Student: The target is a HIT domain-containing protein from the Patescibacteria group: MENCIFCKIVKKEIPCVKVYEDENFLAFLDIEPVMDGHLLIIPKEHVVWMQDAEDETISEIFKLSKKLMHAQKISLGCDYVVISVVGKDVPHFHVHLIPRLLNDKFSNWPTKKYQGEEANKIAEKISSAL

The starting binder is a nanobody, numbered sequentially along its chain: QVQLVESGGGLVQAGGSLRLSCAASGATDGIKVMTWFRQAPGKEREFVAAVFTNFDATTYLPSVKGRFTISRDNAKNTVYLQMSSLKPEDTAVYYCGGINLKRDYDGNLTTYWGQGTQVTVSS

Structure prediction before any mutation:
């Protein structure tokens, strides 16, 4: 896709610091990392959202994530790895693997509380659309 | 405003070398990738090489890999393309580009281009 930075990386028109590549996937360092070793894993085929990807692609990218998380823990000495699928900033399905320390100082996510029947109504909406 | 100015083009015999320069000025802090493209008469622009402005990671068109080297000097806001072992098929106008990796309001990547510099390789 002409407007996708990750497609340009797959075509080697934008460079990357590659960690892994096979026929279907590419993993490389995020250029604005949260922590040293912050990886992005992408399918080479352009798909925007995770829910739009082929089931096999989803299965394989998570198996690959497992391998890369182990490599990150061994090589970087992090305590755990956060896996995240966001997709807001680049419209190409990508998995973040972010090394973390138990005592690092990154912010928690803000939370809210449900009131009245809100939780039940939202649960019914989601269940009904399955 | 971003301005990109190429220099260093010219006429060279096959097997020779040239070094192209691209000086960037203006609001360049959003540019994360510097690139070289080329366009021969009657052909579409063809990717040649790219480098990150804050990493030394590079990528090249396969037909130029090993012959061309892209590099940068951040103190001078300048990107270079060292071309060696030039062939007549390398004859083209060479364009420097700067890519902002954040999408604009329409969802497009913004690329700034220079005016181009002619490279002619004679037999």
């Amino acid at each position: 896709m002409e407007n996708c930075i990750f497609c340009k990386i797959v075509k080697k028109e934008i460079p990357c610091v590659k960690v892994y590549e096979d026929e279907n996937f590419l993993a490389f360092l995020d250029i604005e990392p949260v922590m040293d070793g912050h990886l992005l894993i992408i399918p080479k085929e352009h798909v925007v959202w995770m829910q739009d990807a082929e089931d096999e692609t989803i299965s394989e990218i998570f198996k690959l994530s497992k391998k890369l998380m182990h490599a990150q823990k061994i090589s970087l000495g992090c305590d755990y790895v956060v896996i995240s699928v966001v997709g807001k900033d680049v419209p190409h399905f990508h998995v973040h693997l972010i090394p973390r320390l138990l005592n690092d100082k990154f912010s928690n996510w803000p939370t809210k509380k449900y009131q009245g029947e809100e939780a039940n109504k939202i649960a019914e909406k989601i269940s009904s659309a399955l | 405003q971003v301005q990109l100015v190429e220099s260093g083009g010219g006429l060279v015999q096959a097997g020779g070398s040239l070094r192209l320069s691209c000086a960037a000025s203006g609001a360049t802090d959003g540019i994360k990738v510097m690139t070289w493209f080329r366009q021969a008469p009657g052909k579409e622009r063809e990717f040649v090489a790219a480098v990150f402005t804050n990493f030394d990671a590079t990528t090249y068109l396969p037909s130029v890999k090993g012959r061309f080297t892209i590099s940068r000097d951040n103190a001078k806001n300048t990107v270079y393309l060292q071309m060696s072992s030039l062939k007549p098929e390398d004859t083209a106008v060479y364009y420097c580009g700067g890519i902002n990796l954040k999408r604009d309001y329409d969802g497009n990547l913004t690329t700034y281009w220079g005016q181009g510099t002619q490279v002619t390789v004679s037999s």

Tutor: All structures and binding changes here are computed predictions, with nothing measured in the lab.

Student: Does F52I strengthen the binder's predicted hold on the target?

Tutor: No, predicted binding gets weaker. F52, in CDR2, rests against the target's I14, P15 and I31, and with isoleucine the binder finds no reliable placement. A side chain that branches so near the backbone may fit this hydrophobic patch poorly.

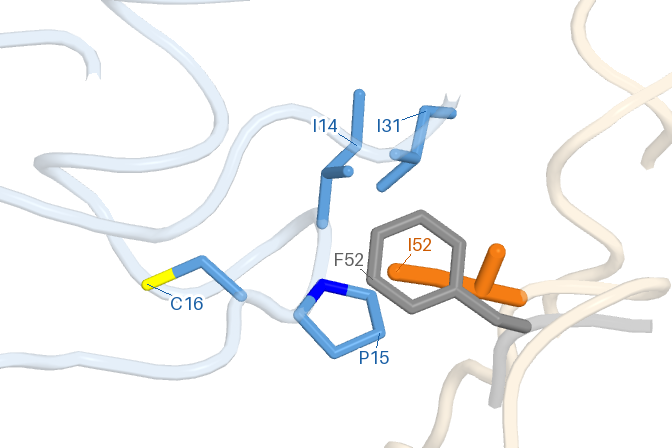
F52I near the target's I14, P15 and I31, with the old side chain gray, the new one orange and target residues blue. Only one of the repeated predictions is pictured each time, with dashes for its possible hydrogen bonds; the description keeps to bonds found in a majority of the models.

Student: Is predicted binding preserved in the V33N/L101Y/N108Y variant?

Tutor: No, it's reduced, and the modelled complex becomes uncertain. V33, in CDR1, grazes the target's I14 and P15, while in CDR3, L101 meets the target's I5 and N108 hydrogen-bonds to its N3. Polar groups beside hydrophobic residues could be costly, but the three effects can't be separated.

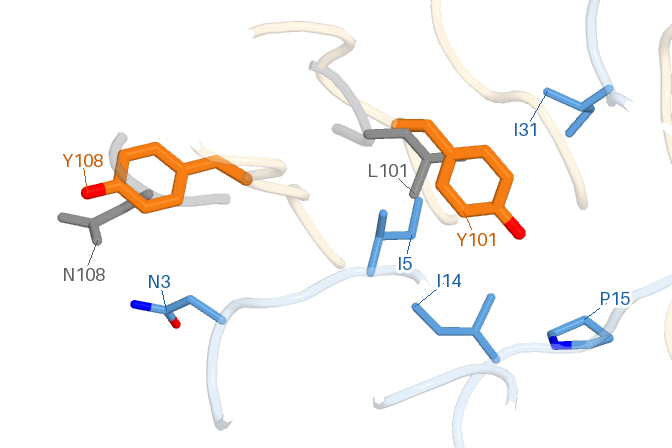
L101Y and N108Y with the target's N3, I5 and I14.

Student: What consequence does L101F have for binding?

Tutor: Predicted binding becomes stronger, making this the running best. Phenylalanine keeps leucine's contact with the target's I5 and also reaches I14. Covering more nonpolar surface seems to outweigh a lost hydrogen bond between the binder's R103 and the target's D89 backbone.

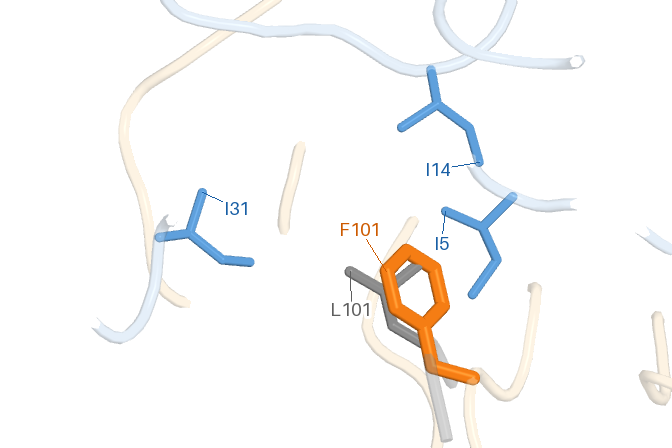
L101F with the target's I5, I14 and I31.

Student: I'm deciding whether to order F52Y/A57V/D104K/Y105E. Should I expect it to bind better or worse than the running best?

Tutor: Better; predicted binding improves, and all four substitutions carry forward. Y52 retains the phenylalanine's contacts and adds a hydrogen bond to the target's P15 backbone. Also in CDR2, V57 extends alanine's contact with P15 to the target's C16 and V17, although the binder's F55 lets go of V17 and its V33 of I14. CDR3 positions 104 and 105 make no lasting contact before or after, so the CDR2 pair is the likelier explanation, though neither is isolated.

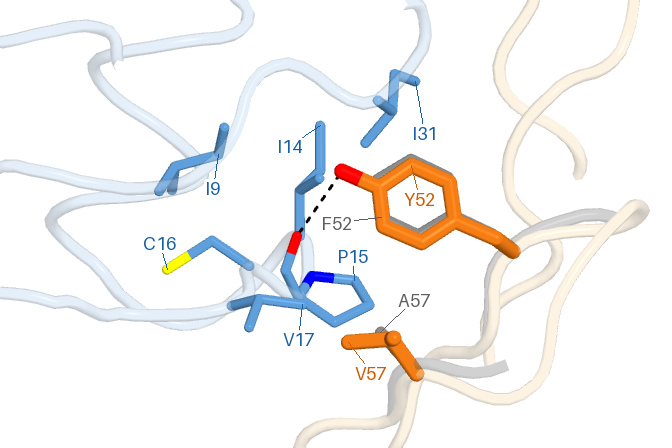
F52Y and A57V with the target's I14, P15, C16, V17 and I31.

Student: Does F55I/D106G/N108T tighten the binder's grip?

Tutor: Yes, it strengthens predicted binding and becomes the running best. I55, in CDR2, leans on the target's I31 as phenylalanine did. T108 gives up the hydrogen bond to the target's N3, and F101 loses its I14. However, R103 gains a salt bridge to the target's D30, and G107 forms a backbone-to-backbone hydrogen bond with its D89. Replacing an aspartate with flexible glycine, which brushes the target's K88, D89 and P91, may let CDR3 approach this acidic area, but the credit belongs to the set.

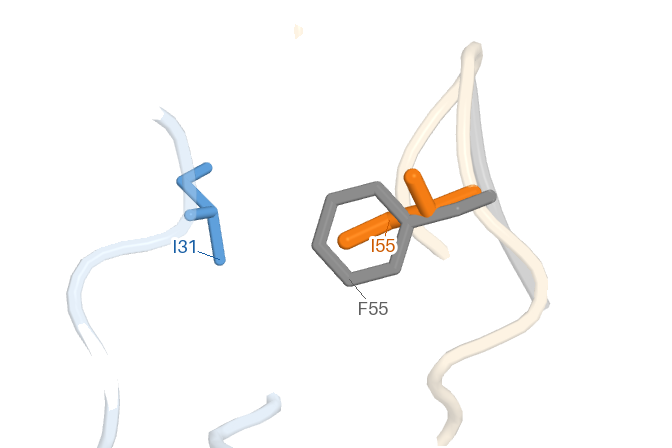
F55I beside the target's I31.

Student: Is binding preserved in the Y52R/V57T/G106H/G107R variant?

Tutor: No, it's predicted to be reduced. R52 still hydrogen-bonds to the target's P15 backbone but loses I14, and the more polar T57 loses the target's V17. H106 and R107 only skim the target's D89, and the backbone hydrogen bond from 107 disappears. Either loop could be responsible. Notice that placing arginine near aspartate doesn't guarantee a salt bridge.

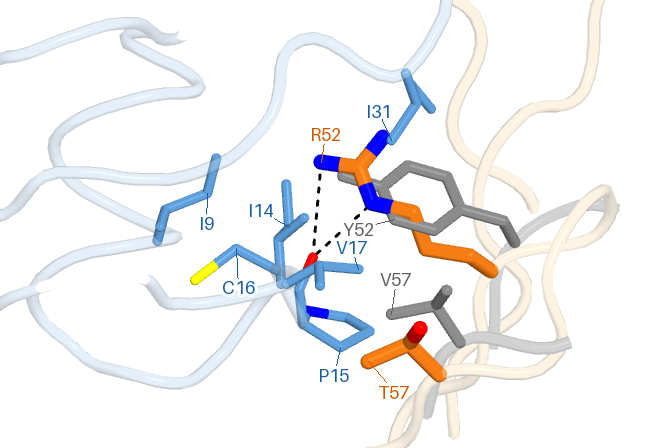
Y52R and V57T with the target's I14, P15, V17 and I31.

Student: What does N100S/K102D do to binding?

Tutor: Predicted binding becomes stronger, and this is the new running best. Neither new CDR3 residue touches the target consistently, and the old K102 only grazed its D89. Neighbouring R103 gains contact with the target's V90, so the loop may sit differently, but the contacts don't really explain the improvement.

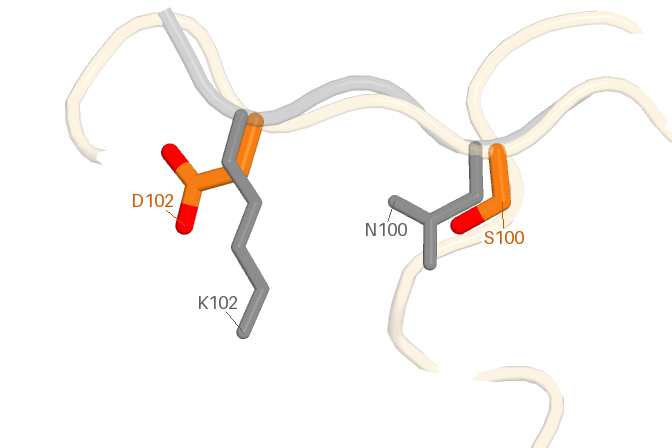
N100S and K102D, with no target residue close enough to be drawn.

Student: Would A50F/R103K bind better or worse than the running best?

Tutor: Far worse; predicted binding drops sharply, with no dependable pose. A50, in CDR2, sits against the target's P15, where a ring may not fit. R103 bridges the target's D30 and D89 and lies against V90. Lysine keeps the charge but lacks arginine's broad, forked tip for engaging both aspartates. Either substitution could account for the loss.

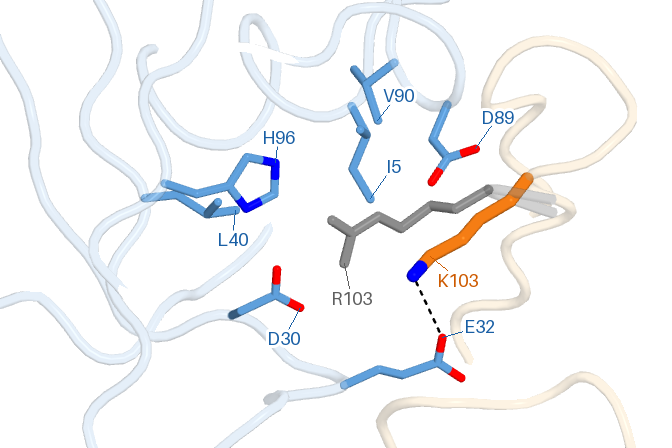
R103K with the target's D30, D89 and V90.

Student: Does Y52F strengthen the binder's hold?

Tutor: No, predicted binding gets much weaker, and the binder shifts on the target. Without the hydroxyl, residue 52 loses its hydrogen bond to the target's P15 backbone and trades I14 for C16 and V17. The binder's V57 meanwhile loses P15 and C16. The hydroxyl may help locate the ring in this design, although the starting binder held phenylalanine against I14 without it.

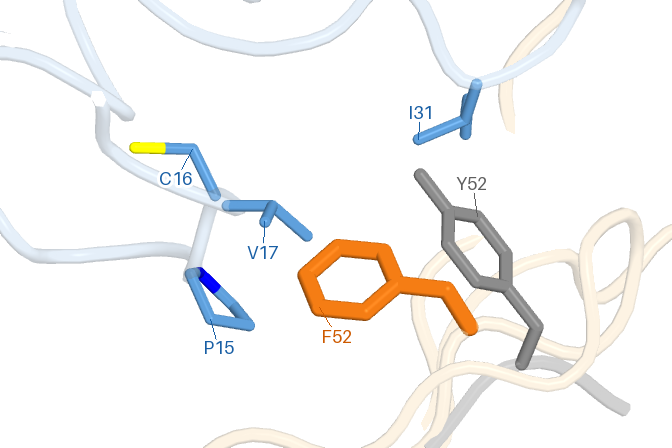
Y52F with the target's P15, C16, V17 and I31, the old binder laid onto the new pose.

Student: Is binding preserved with L109N?

Tutor: No, it's reduced in the prediction. L109, in CDR3, nestles against the target's N3 and the helix residues I5 and K8. Asparagine touches the same residues and even adds a hydrogen bond to the N3 backbone. That bond probably can't repay the cost of putting a polar amide where leucine covers nonpolar surface.

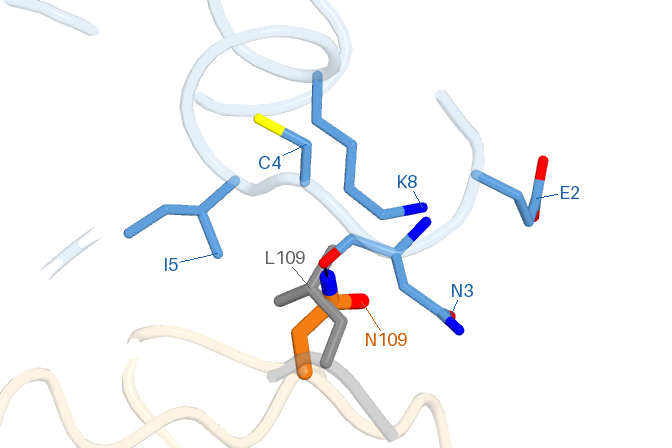
L109N with the target's N3, I5 and K8.

Student: What consequence does Y52E/I99V/G107L/L109I have?

Tutor: Predicted binding becomes much weaker, and no trustworthy complex emerges. Glutamate brings a charge to the target's I14, P15 and I31 patch, and valine shortens the CDR3 side chain that meets I14. Leucine adds bulk where G107 bonds to the target's D89 backbone, and isoleucine reshapes the contact with its N3, I5 and K8. Any of these might contribute.

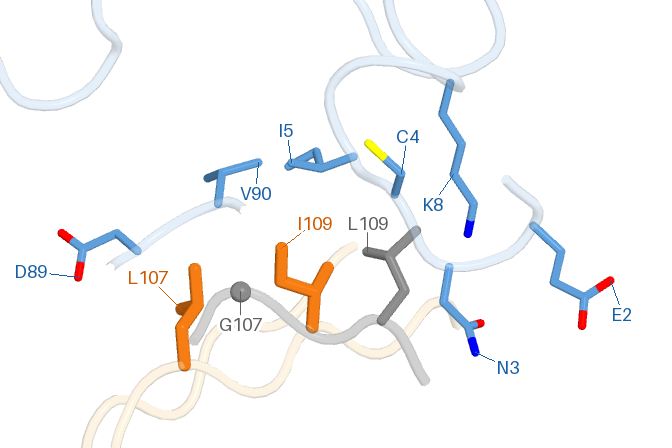
G107L and L109I with the target's N3, I5, K8 and D89.

Student: If I order V33P/L109Y, should I expect better or worse binding than the running best?

Tutor: Much worse; predicted binding drops steeply and the binder's placement is uncertain. Proline could distort CDR1 where valine lightly touches the target's I14 and P15. Tyrosine could be too bulky or polar for leucine's spot against the target's N3, I5 and K8. This variant can't tell those apart.

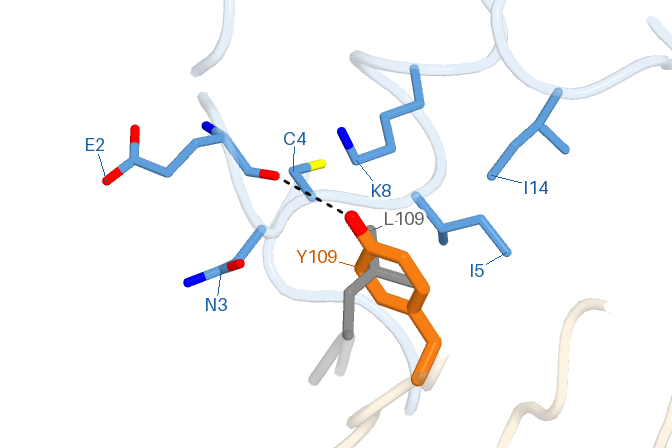
L109Y with the target's N3, I5 and K8.

Student: Does Y52L strengthen binding?

Tutor: No, predicted binding stays roughly where it was, so the running best keeps Y52. Leucine holds the target's P15 and I31 while giving up I14 and the hydrogen bond. Neither a ring nor that bond is therefore essential. Shape may matter more, since leucine branches farther out than isoleucine and is more adaptable than phenylalanine, but the contacts don't settle why it fares so differently.

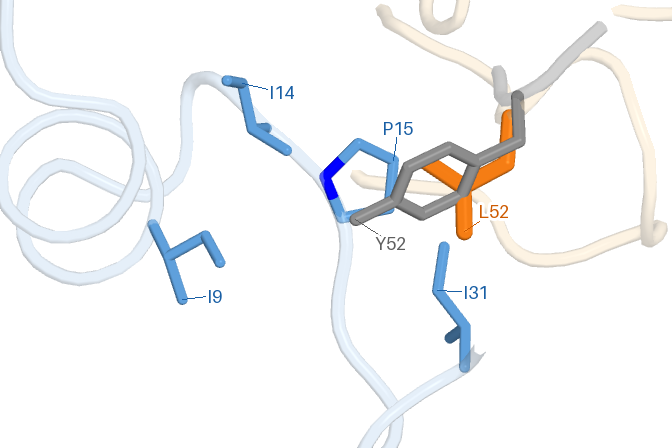
Y52L with the target's I14, P15 and I31.

Student: Is binding preserved in the I55Y/V57G variant?

Tutor: No, predicted binding is reduced. Y55 stays on the target's I31 and adds a hydrogen bond to its backbone, while T59 gains contact with the target's K12, E13 and I14. But G57 loses the target's C16 and V17 and scarcely reaches P15, which A50 also releases. The lost hydrophobic cover is a plausible cause, though the tyrosine could contribute.

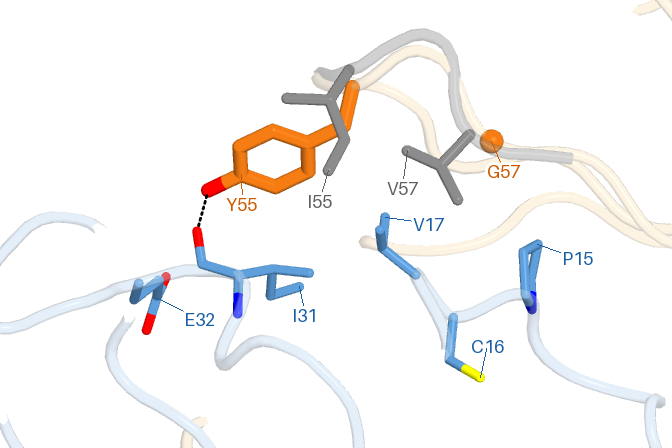
I55Y and V57G with the target's P15, C16, V17 and I31.

Student: What consequence does A50Y have for binding?

Tutor: Predicted binding becomes far weaker, leaving no convincing pose. Alanine's methyl group sits directly against the target's P15, and a ring probably can't fit there. That agrees with A50F/R103K, and this time position 50 changes alone.

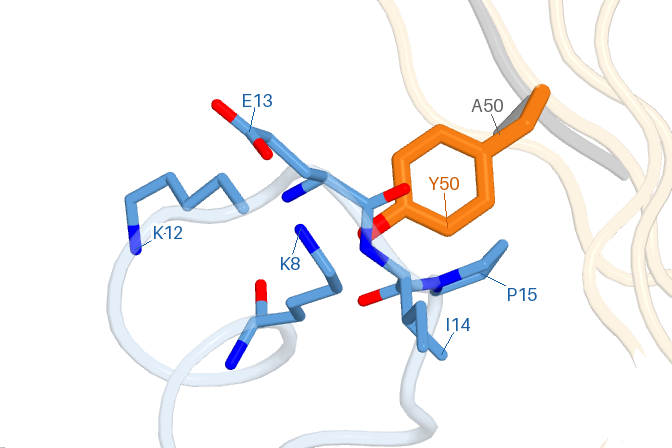
A50Y with the target's K12, E13, I14 and P15, the variant laid onto the earlier design's pose.

Student: Which design comes out best overall?

Tutor: The one carrying L101F, F52Y/A57V/D104K/Y105E, F55I/D106G/N108T and N100S/K102D. Its modelled interface is confident, and it is predicted to bind far better than the start.

Its sequence is: QVQLVESGGGLVQAGGSLRLSCAASGATDGIKVMTWFRQAPGKEREFVAAVYTNIDVTTYLPSVKGRFTISRDNAKNTVYLQMSSLKPEDTAVYYCGGISFDRKEGGTLTTYWGQGTQVTVSS

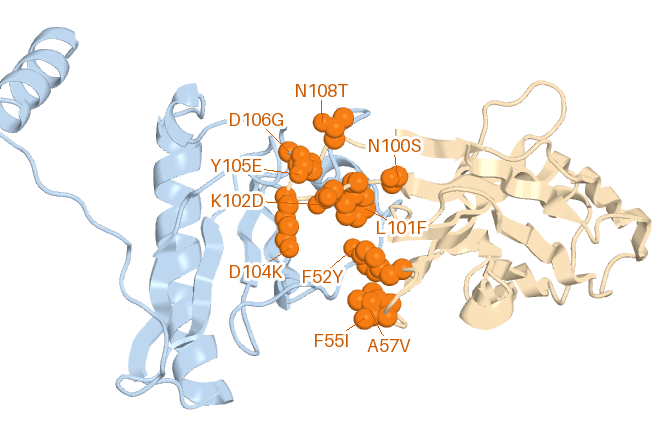
The whole final complex, with the target pale blue, the binder pale orange and side chains that differ from the start as orange spheres.

Student: So what does this target want from a binder?

Tutor: The predictions favor closely fitted hydrophobic cover of the target's I14 to V17 and I31. In CDR2, that means a small alanine at 50, tyrosine or leucine at 52, and nonpolar side chains such as I55 and V57. Beside them, T59 hydrogen-bonds to the target's K12 backbone and framework F47 rests on its E13.

In CDR3, they favor I99 against the target's I14, phenylalanine at 101 against I5, and leucine at 109 against N3, I5 and K8. R103 pairs with the target's D30 and D89, and G107 bonds to the D89 backbone, though neither is tested alone.

They disfavor a ring at 50, isoleucine or phenylalanine at 52, and asparagine at 109. Charge at 52, glycine or threonine at 57, and bulk at 106 and 107 also look unfavorable, but only as parts of combined variants. On this surface, an added hydrogen bond doesn't appear to make up for lost hydrophobic fit.